# A helical minibinder against a STAS domain

The target is a STAS domain-containing protein from Streptomycetaceae, and the sequence used here may be just one domain of it. Its site spans a stretch of acidic and hydrophobic loop residues and neighbouring helices with polar, greasy and basic side chains.

Target sequence: MTAPAPVTGGLIHSVTRDPQARTTVVRLHGELDVLTASELIPSLLGLAGEGDHELVLDLSAVGFCDSSGANAFLQVNRRLAAGTRLLLRGVSRQPAKVLRLLGLHRTVPCEFAPPARP

Starting binder, 94 residues: NEDEKRIEKYVKAHLEHYRRNYGEDLSEEEKRKQARAILYQAVSYGARRGISKKDVKKAVKKVAKMIEKDLGIPVSDAFDEAEEYIEELYGDDN

The predicted pose of the binder on its target:
Amino acid sequence: MTAPAPVTGGLIHSVTRDPQARTTVVRLHGELDVLTASELIPSLLGLAGEGDHELVLDLSAVGFCDSSGANAFLQVNRRLAAGTRLLLRGVSRQPAKVLRLLGLHRTVPCEFAPPARP
Amino acid sequence: NEDEKRIEKYVKAHLEHYRRNYGEDLSEEEKRKQARAILYQAVSYGARRGISKKDVKKAVKKVAKMIEKDLGIPVSDAFDEAEEYIEELYGDDN
């Protein structure tokens, strides 16, 4: 049973936990920009289980991410417990370009989305 | 006019956030990376809001000068990249 999603500007769509895999998947949606991204850091850190091996951020419904959003991911990555890794999944075209420009993809594992359909 | 101001406001908010989080001690290399990212993001921001190619180009020229003054570095390379990106996104249909 999933916990109710926190109401923090609507960026967090859902949280799915798999205790046997020690994985928490957080689906995000909307736009991660300078006005919305700062609140995301404490929310994501609060959602990661202390025994988790992975915190997965599903960005497939995120159409815009700027350097403030990328910074939020970097800060989460730095502050997660030593045994927990951060993985970004479903990173679409625009967010992917920003992450590459800033070099974040070299620090945080990223799985990029397939090209957008016509 | 008003669409240009939307992009300008976005960039101003970004520069203020940048100063708060990093202060004034970043290297020129890091500042150049930020200038490239901010201009790319400004173009993307405008395109997602349906702002015309003409207005995005005007706004990008203005915000490039704003970024240059704020960061204290030349931004001509980042500006050129942003103009190429405008052509990529809008092409000839705008």
């Amino acid at each position: 049973m999933t916990a109710p999603a926190p109401v923090t500007g609507g960026l967090i769509h859902s949280v799915t936990r798999d205790p046997q895999a020690r994985t928490t998947v957080v689906r995000l949606h909307g736009e991660l920009d300078v006005l919305t991204a700062s609140e995301l850091i404490p929310s994501l850190l609060g959602l990661a289980g202390e025994g988790d091996h992975e915190l997965v951020l599903d960005l497939s419904a995120v159409g815009f991410c700027d350097s403030s959003g990328a910074n939020a991911f970097l800060q989460v990555n730095r502050r997660l417990a030593a045994g927990t890794r951060l993985l970004l999944r479903g990173v679409s075209r625009q967010p992917a370009k920003v992450l590459r420009l800033l070099g974040l993809h070299r620090t945080v594992p990223c799985e990029f989305a397939p090209p957008a359909r016509p | 006019n008003e669409d240009e101001k939307r992009i300008e406001k976005y960039v101003k908010a970004h520069l203020e956030h940048y100063r708060r989080n990093y202060g004034e001690d970043l290297s020129e290399e890091e500042k150049r990376k930020q200038a490239r990212a901010i201009l790319y993001q400004a173009v993307s921001y405008g395109a997602r809001r349906g702002i015309s190619k003409k207005d995005v180009k005007k706004a990008v020229k203005k915000v490039a000068k704003m970024i240059e003054k704020d960061l204290g570095i030349p931004v001509s390379d980042a500006f050129d990249e942003a103009e190429e990106y405008i052509e990529e996104l809008y092409g000839d249909d705008n």

Target E31, D33, V34, G63, F64 and D66 lie in loops, while S67, S68, N71, R93, Q94, K97, V98, L101 and L102 are helical. The binder meets them with helices 1, 2 and 4.

All structures and binding outcomes here come from computed models of the complex, not from measurement. Each variant is compared with the parent sequence, the best design up to that point. Mutations always refer to the binder.

## Helices 1 and 2 around target D66 and S67

With H14Y, Y40T and Q41L together, predicted binding is weaker, and the starting design stays the parent. In that design, binder H14 and Q41 hydrogen-bond to target S67 and lie against D66, while binder Y40 covers target Q94, K97, V98 and L101. The variant has no reliable modelled placement, so its contacts cannot be read and no single mutation can be blamed.

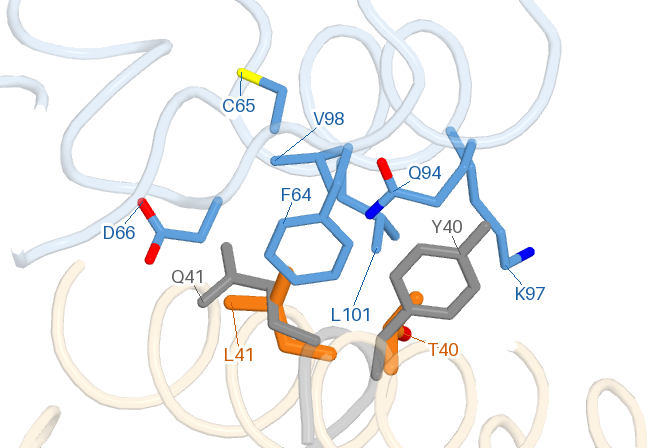
Q41L and Y40T near target F64, D66, Q94, K97, V98 and L101, with old side chains gray, new ones orange and target residues blue. Dashes in these pictures mark polar contacts in a single prediction; a bond that most other predictions lack is treated as absent in the text.

H17W, in helix 1, gives a better predicted binder and is carried forward. The histidine rests only on target V34, whereas tryptophan also reaches S67, S68 and N71. Binder Y10 and H14 add packing against target D66 and S67, respectively. The broad indole ring probably covers surface that the smaller imidazole leaves open.

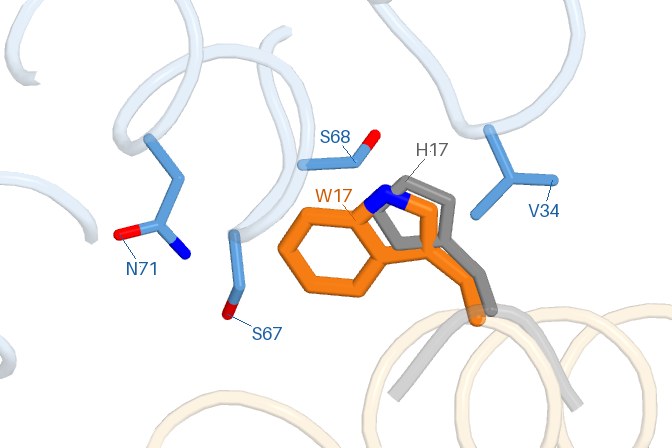
H17W beside target V34, S67, S68 and N71.

Y10K scores about level with the parent sequence and is not kept. This helix 1 position trades a hydrogen bond and packing with target D66 for a salt bridge to target D33. Around target S67, binder H14 and Q34 gain hydrogen bonds, while Q41 loses one and W17 loses its packing. The gains and losses appear to cancel.

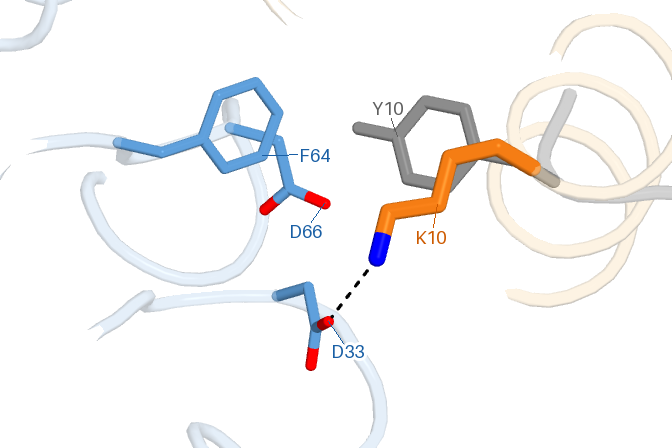
Y10K with target D33, F64 and D66.

## Toward target L101, L102 and N71

The helix 2 pair K33E and A37L is predicted to bind worse, so the parent stands. Binder K33 sits near the like-charged target R106, but glutamate finds no lasting partner. Leucine presses against target V98, L101 and L102, which alanine at most brushes, and binder Q41 loses a hydrogen bond to target S67 and its packing on V98. The added bulk may disturb the fit, though the two mutations are not separated here.

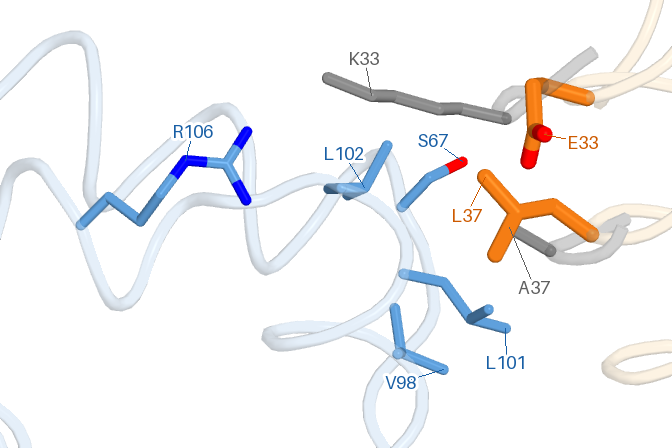
A37L and K33E near target S67, V98, L101, L102 and R106.

Combining Y22I in helix 1 with Q34K in helix 2 makes a poorer predicted binder, which is set aside. Position 22 only grazes target N71 with either residue. Position 34 keeps a faint contact with target L102 and loses one with S67. Such small changes do not explain the result.

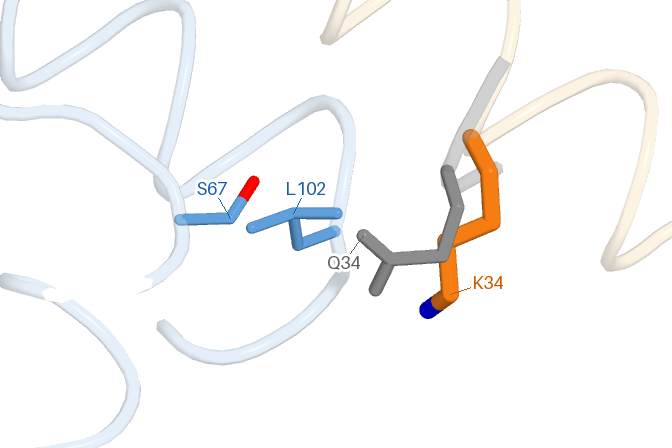
Q34K beside target S67 and L102.

K33Q scores below the parent sequence and is dropped. Glutamine removes the positive charge near target R106 and just brushes L101, while binder E88 loses its salt bridge to target R93. Neither replacement of K33 comes with a gain, which suggests that the apparent repulsion costs little or that lysine has another role.

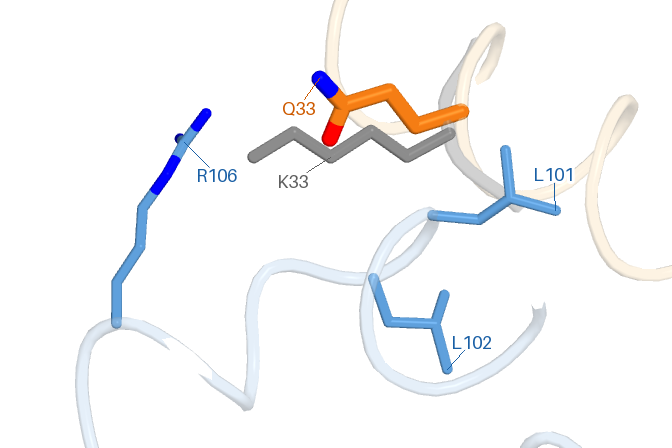
K33Q with target L101, L102 and R106.

## The target loops around E31, V34 and F64

A variant carrying Y45N, R48Y and R49S in helix 2 is far less likely to bind, by the model, and is discarded. In the parent, binder Y45 and R48 lie against target F64, and both arginines form salt bridges with target E31. The variant cannot be placed with confidence. Removing both charges along with a packing ring is a plausible cause.

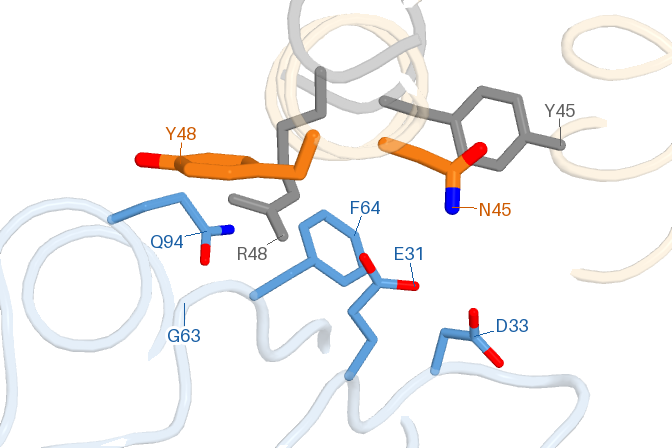
R48Y and Y45N near target E31, D33, G63, F64 and Q94.

A13E leaves predicted binding about unchanged, and the parent is retained. Alanine in helix 1 skims target V34, and glutamate skims both V34 and L35. Neither engages firmly, so this position seems peripheral.

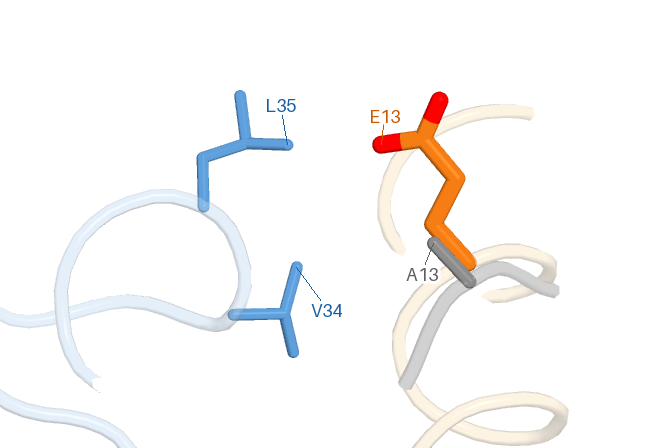
A13E beside target V34 and L35.

For S44N, predicted binding is much weaker, and serine stays. Binder S44, in helix 2, nestles against target F64 and Q94, while the asparagine variant yields no dependable pose. The space may be too tight for a larger side chain.

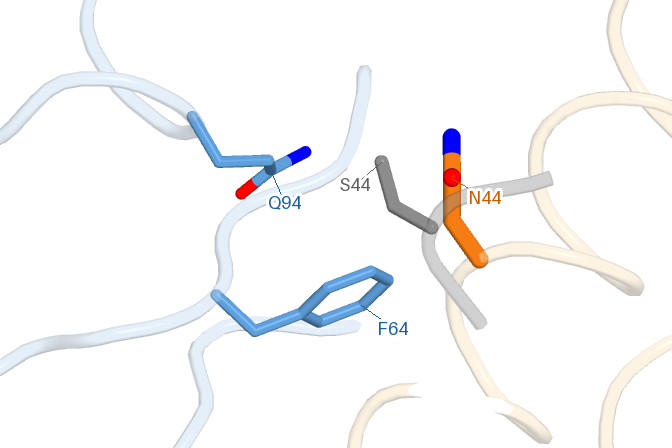
S44N with target F64 and Q94.

A13G and Y45K together score above the parent sequence, and both are adopted. Glycine gives up the faint contact with target V34. Lysine keeps the tyrosine's packing on target F64 and adds salt bridges to E31 and D33. Its hydrocarbon stem suits the ring and its charged tip suits the acids, making it the likelier contributor, although it is not tested alone.

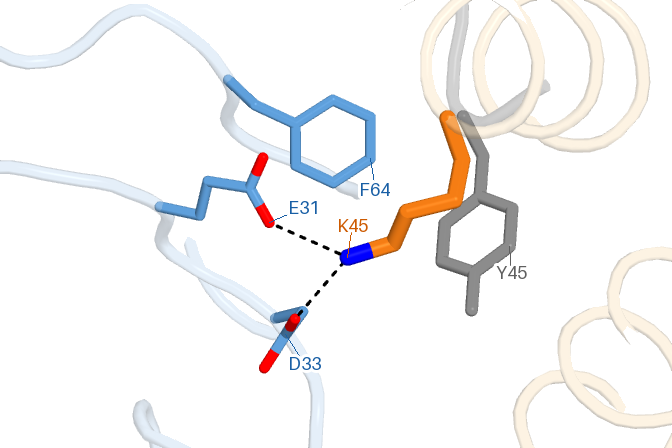
Y45K among target E31, D33 and F64.

## Along helix 2 and across to helix 4

A37S is predicted to bind far worse and is not kept. Alanine packs against target L102, whereas serine hydrogen-bonds to target S67. Binder K33 also no longer sits close to target R106. The new bond apparently cannot make up for putting a polar group in a snug, greasy spot.

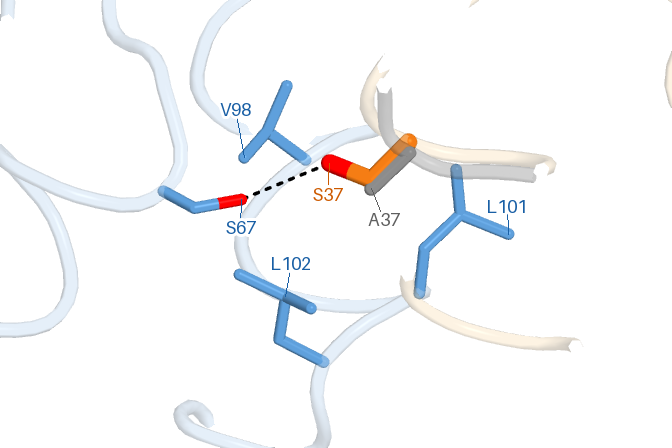
A37S near target S67, V98, L101 and L102.

K45T makes a much poorer predicted binder, so lysine remains. No trustworthy complex emerges for this variant. Short, branched threonine lacks the charge to pair with target E31 and D33, and probably also the reach to cover F64, as both lysine and tyrosine do.

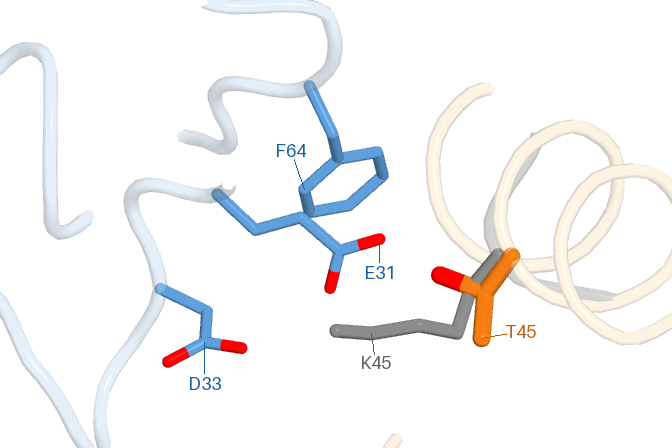
K45T, laid onto the earlier design's pose, with target E31, D33 and F64.

With Y85E, in helix 4, predicted binding is stronger, and the variant becomes the parent. Tyrosine hardly meets target Q94, but glutamate forms a salt bridge with target R93, also the partner of binder E88. Binder Y10 gains packing on target F64, while binder S44 exchanges its F64 contact for a hydrogen bond to Q94. Better charge matching at this basic edge likely accounts for the gain.

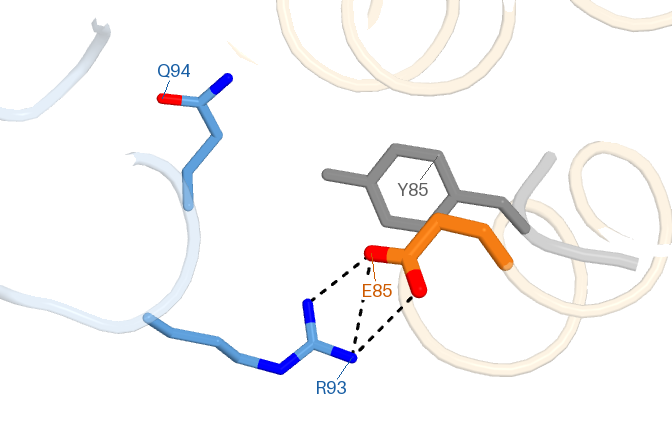
Y85E beside target R93 and Q94.

The combination Y40N, R48N and R49S scores far below the parent sequence and is rejected. Binder N40 only grazes the patch that tyrosine covers and misses target L101 altogether. Binder N48 keeps the hydrogen bond to the target G63 backbone, but its packing and both salt bridges to E31 disappear. Binder Y22, A37 and S44 also lose contacts, suggesting a general loosening.

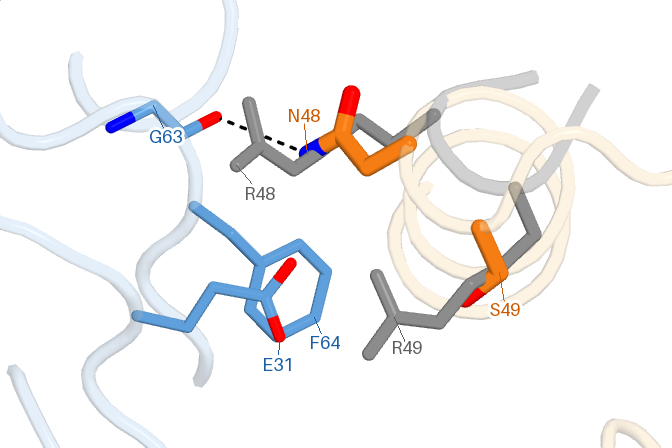
R48N and R49S near target E31, G63 and F64.

R48A alone is less likely to bind, by the model, and arginine is retained. Alanine makes no lasting contact, giving up the salt bridge to target E31, the hydrogen bond to the G63 backbone and the packing along E31, G63 and F64. New packing of binder Y10 on target D66 does not compensate. This variant shows that R48 contributes in its own right.

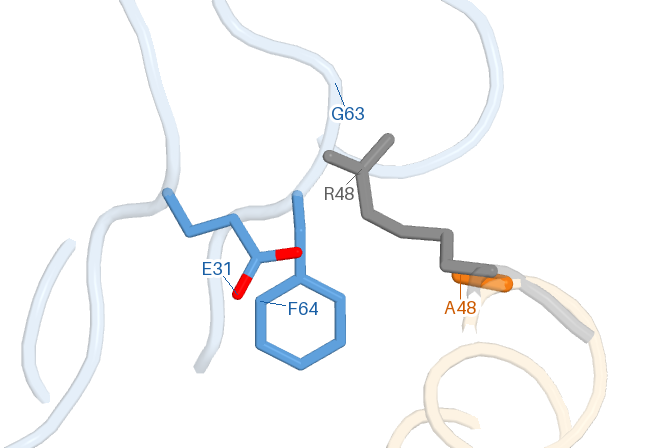
R48A with target E31, G63 and F64.

## The surface facing target D66, S67 and L102

H14L, Q34H and Q41A together are predicted to bind better, and all are carried forward. Binder L14 keeps the histidine's packing on target D66 but not on S67. Position 34 swaps a hydrogen bond to target S67 for packing on L102. Binder A41 still meets target F64 and D66, without glutamine's hydrogen bonds to S67 or its contact with V98. Binder Y10 already reaches target D66 in some variants and does so here, and binder S44 regains F64. Close packing may matter more here than hydrogen bonds, but the credit belongs to the set.

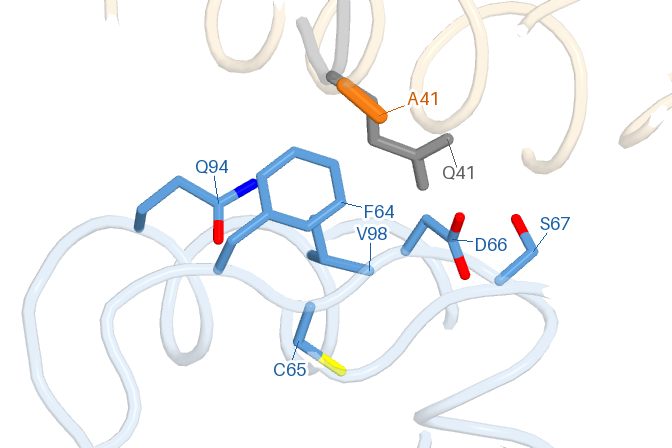
Q41A among target F64, C65, D66, S67, Q94 and V98.

Introducing L14A, I38L and A41E gives weaker predicted binding, leaving the parent in place. Position 14 no longer reaches target D66, and position 38 in helix 2 loses its light touch on S67. Binder E41 restores hydrogen bonds to target S67 but brings a negative charge next to D66. Positions 41 and 44 both lose packing on target F64. Repulsion and lost packing could each contribute.

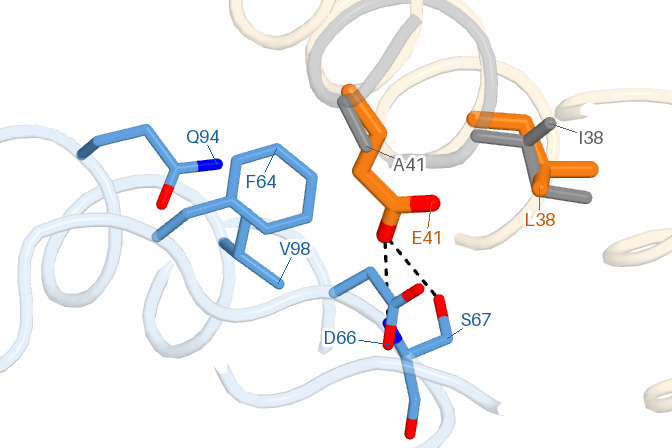
A41E and I38L near target F64, D66, S67, Q94 and V98.

E30T, in helix 2, scores about the same as the parent sequence and is not adopted. Neither side chain makes a lasting contact with the target, consistent with a position outside the interface.

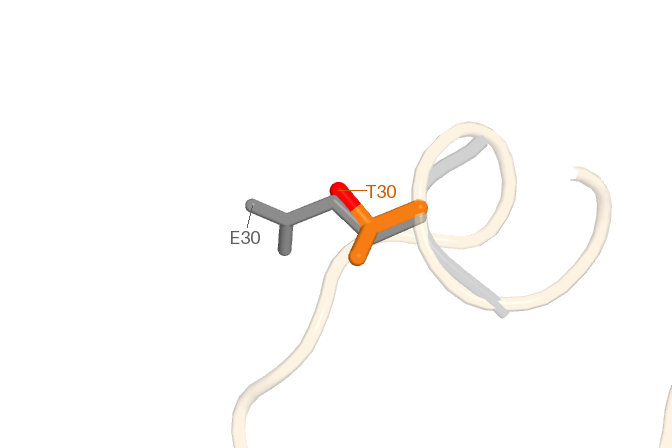
E30T, with no target residue close enough to be drawn.

## What the target wants from a binder

The best design carries A13G, H14L, H17W, Q34H, Q41A, Y45K and Y85E. It is a far better predicted binder than the start, and its interface is modelled with confidence.

Final sequence: NEDEKRIEKYVKGLLEWYRRNYGEDLSEEEKRKHARAILYAAVSKGARRGISKKDVKKAVKKVAKMIEKDLGIPVSDAFDEAEEEIEELYGDDN

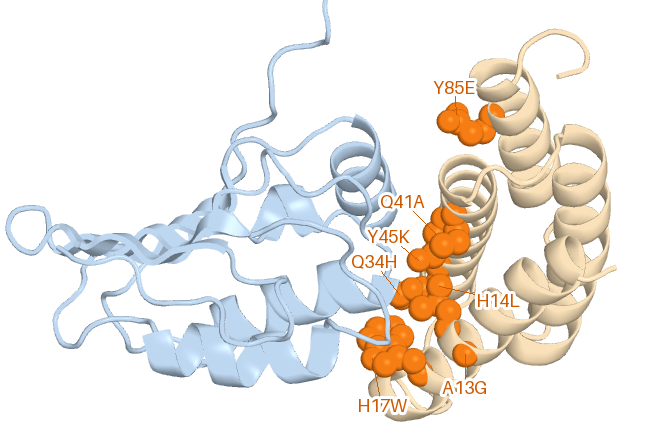
The whole final complex, with the target pale blue, the binder pale orange and side chains that differ from the start as orange spheres.

The predictions favor matching charges at both edges of the site. Long, basic side chains at binder 45, 48 and 49 meet the acidic target E31, with K45 also reaching D33, and K45 and R48 lying against F64. Glutamates at binder 85 and 88 pair with target R93.

Between them, the models favor large rings where there is surface to cover: binder W17 over target V34, S67, S68 and N71, Y10 against F64 and D66, and Y40 across Q94, K97, V98 and L101. The support for Y40 comes only from combined mutations, and position 10 also accepts lysine. Small residues suit the close approach of helix 2, with alanine at 37, serine at 44 and, alongside L14 and H34, alanine at 41.

The predictions argue against shortening the basic side chains at 45 and 48, putting asparagine at 44 or making 37 polar. Less certainly, they disfavor bulk at 37 and an acid at 41 beside target D66. Adding a hydrogen bond to target S67 or removing the like charge at binder 33 does not by itself ensure stronger predicted binding.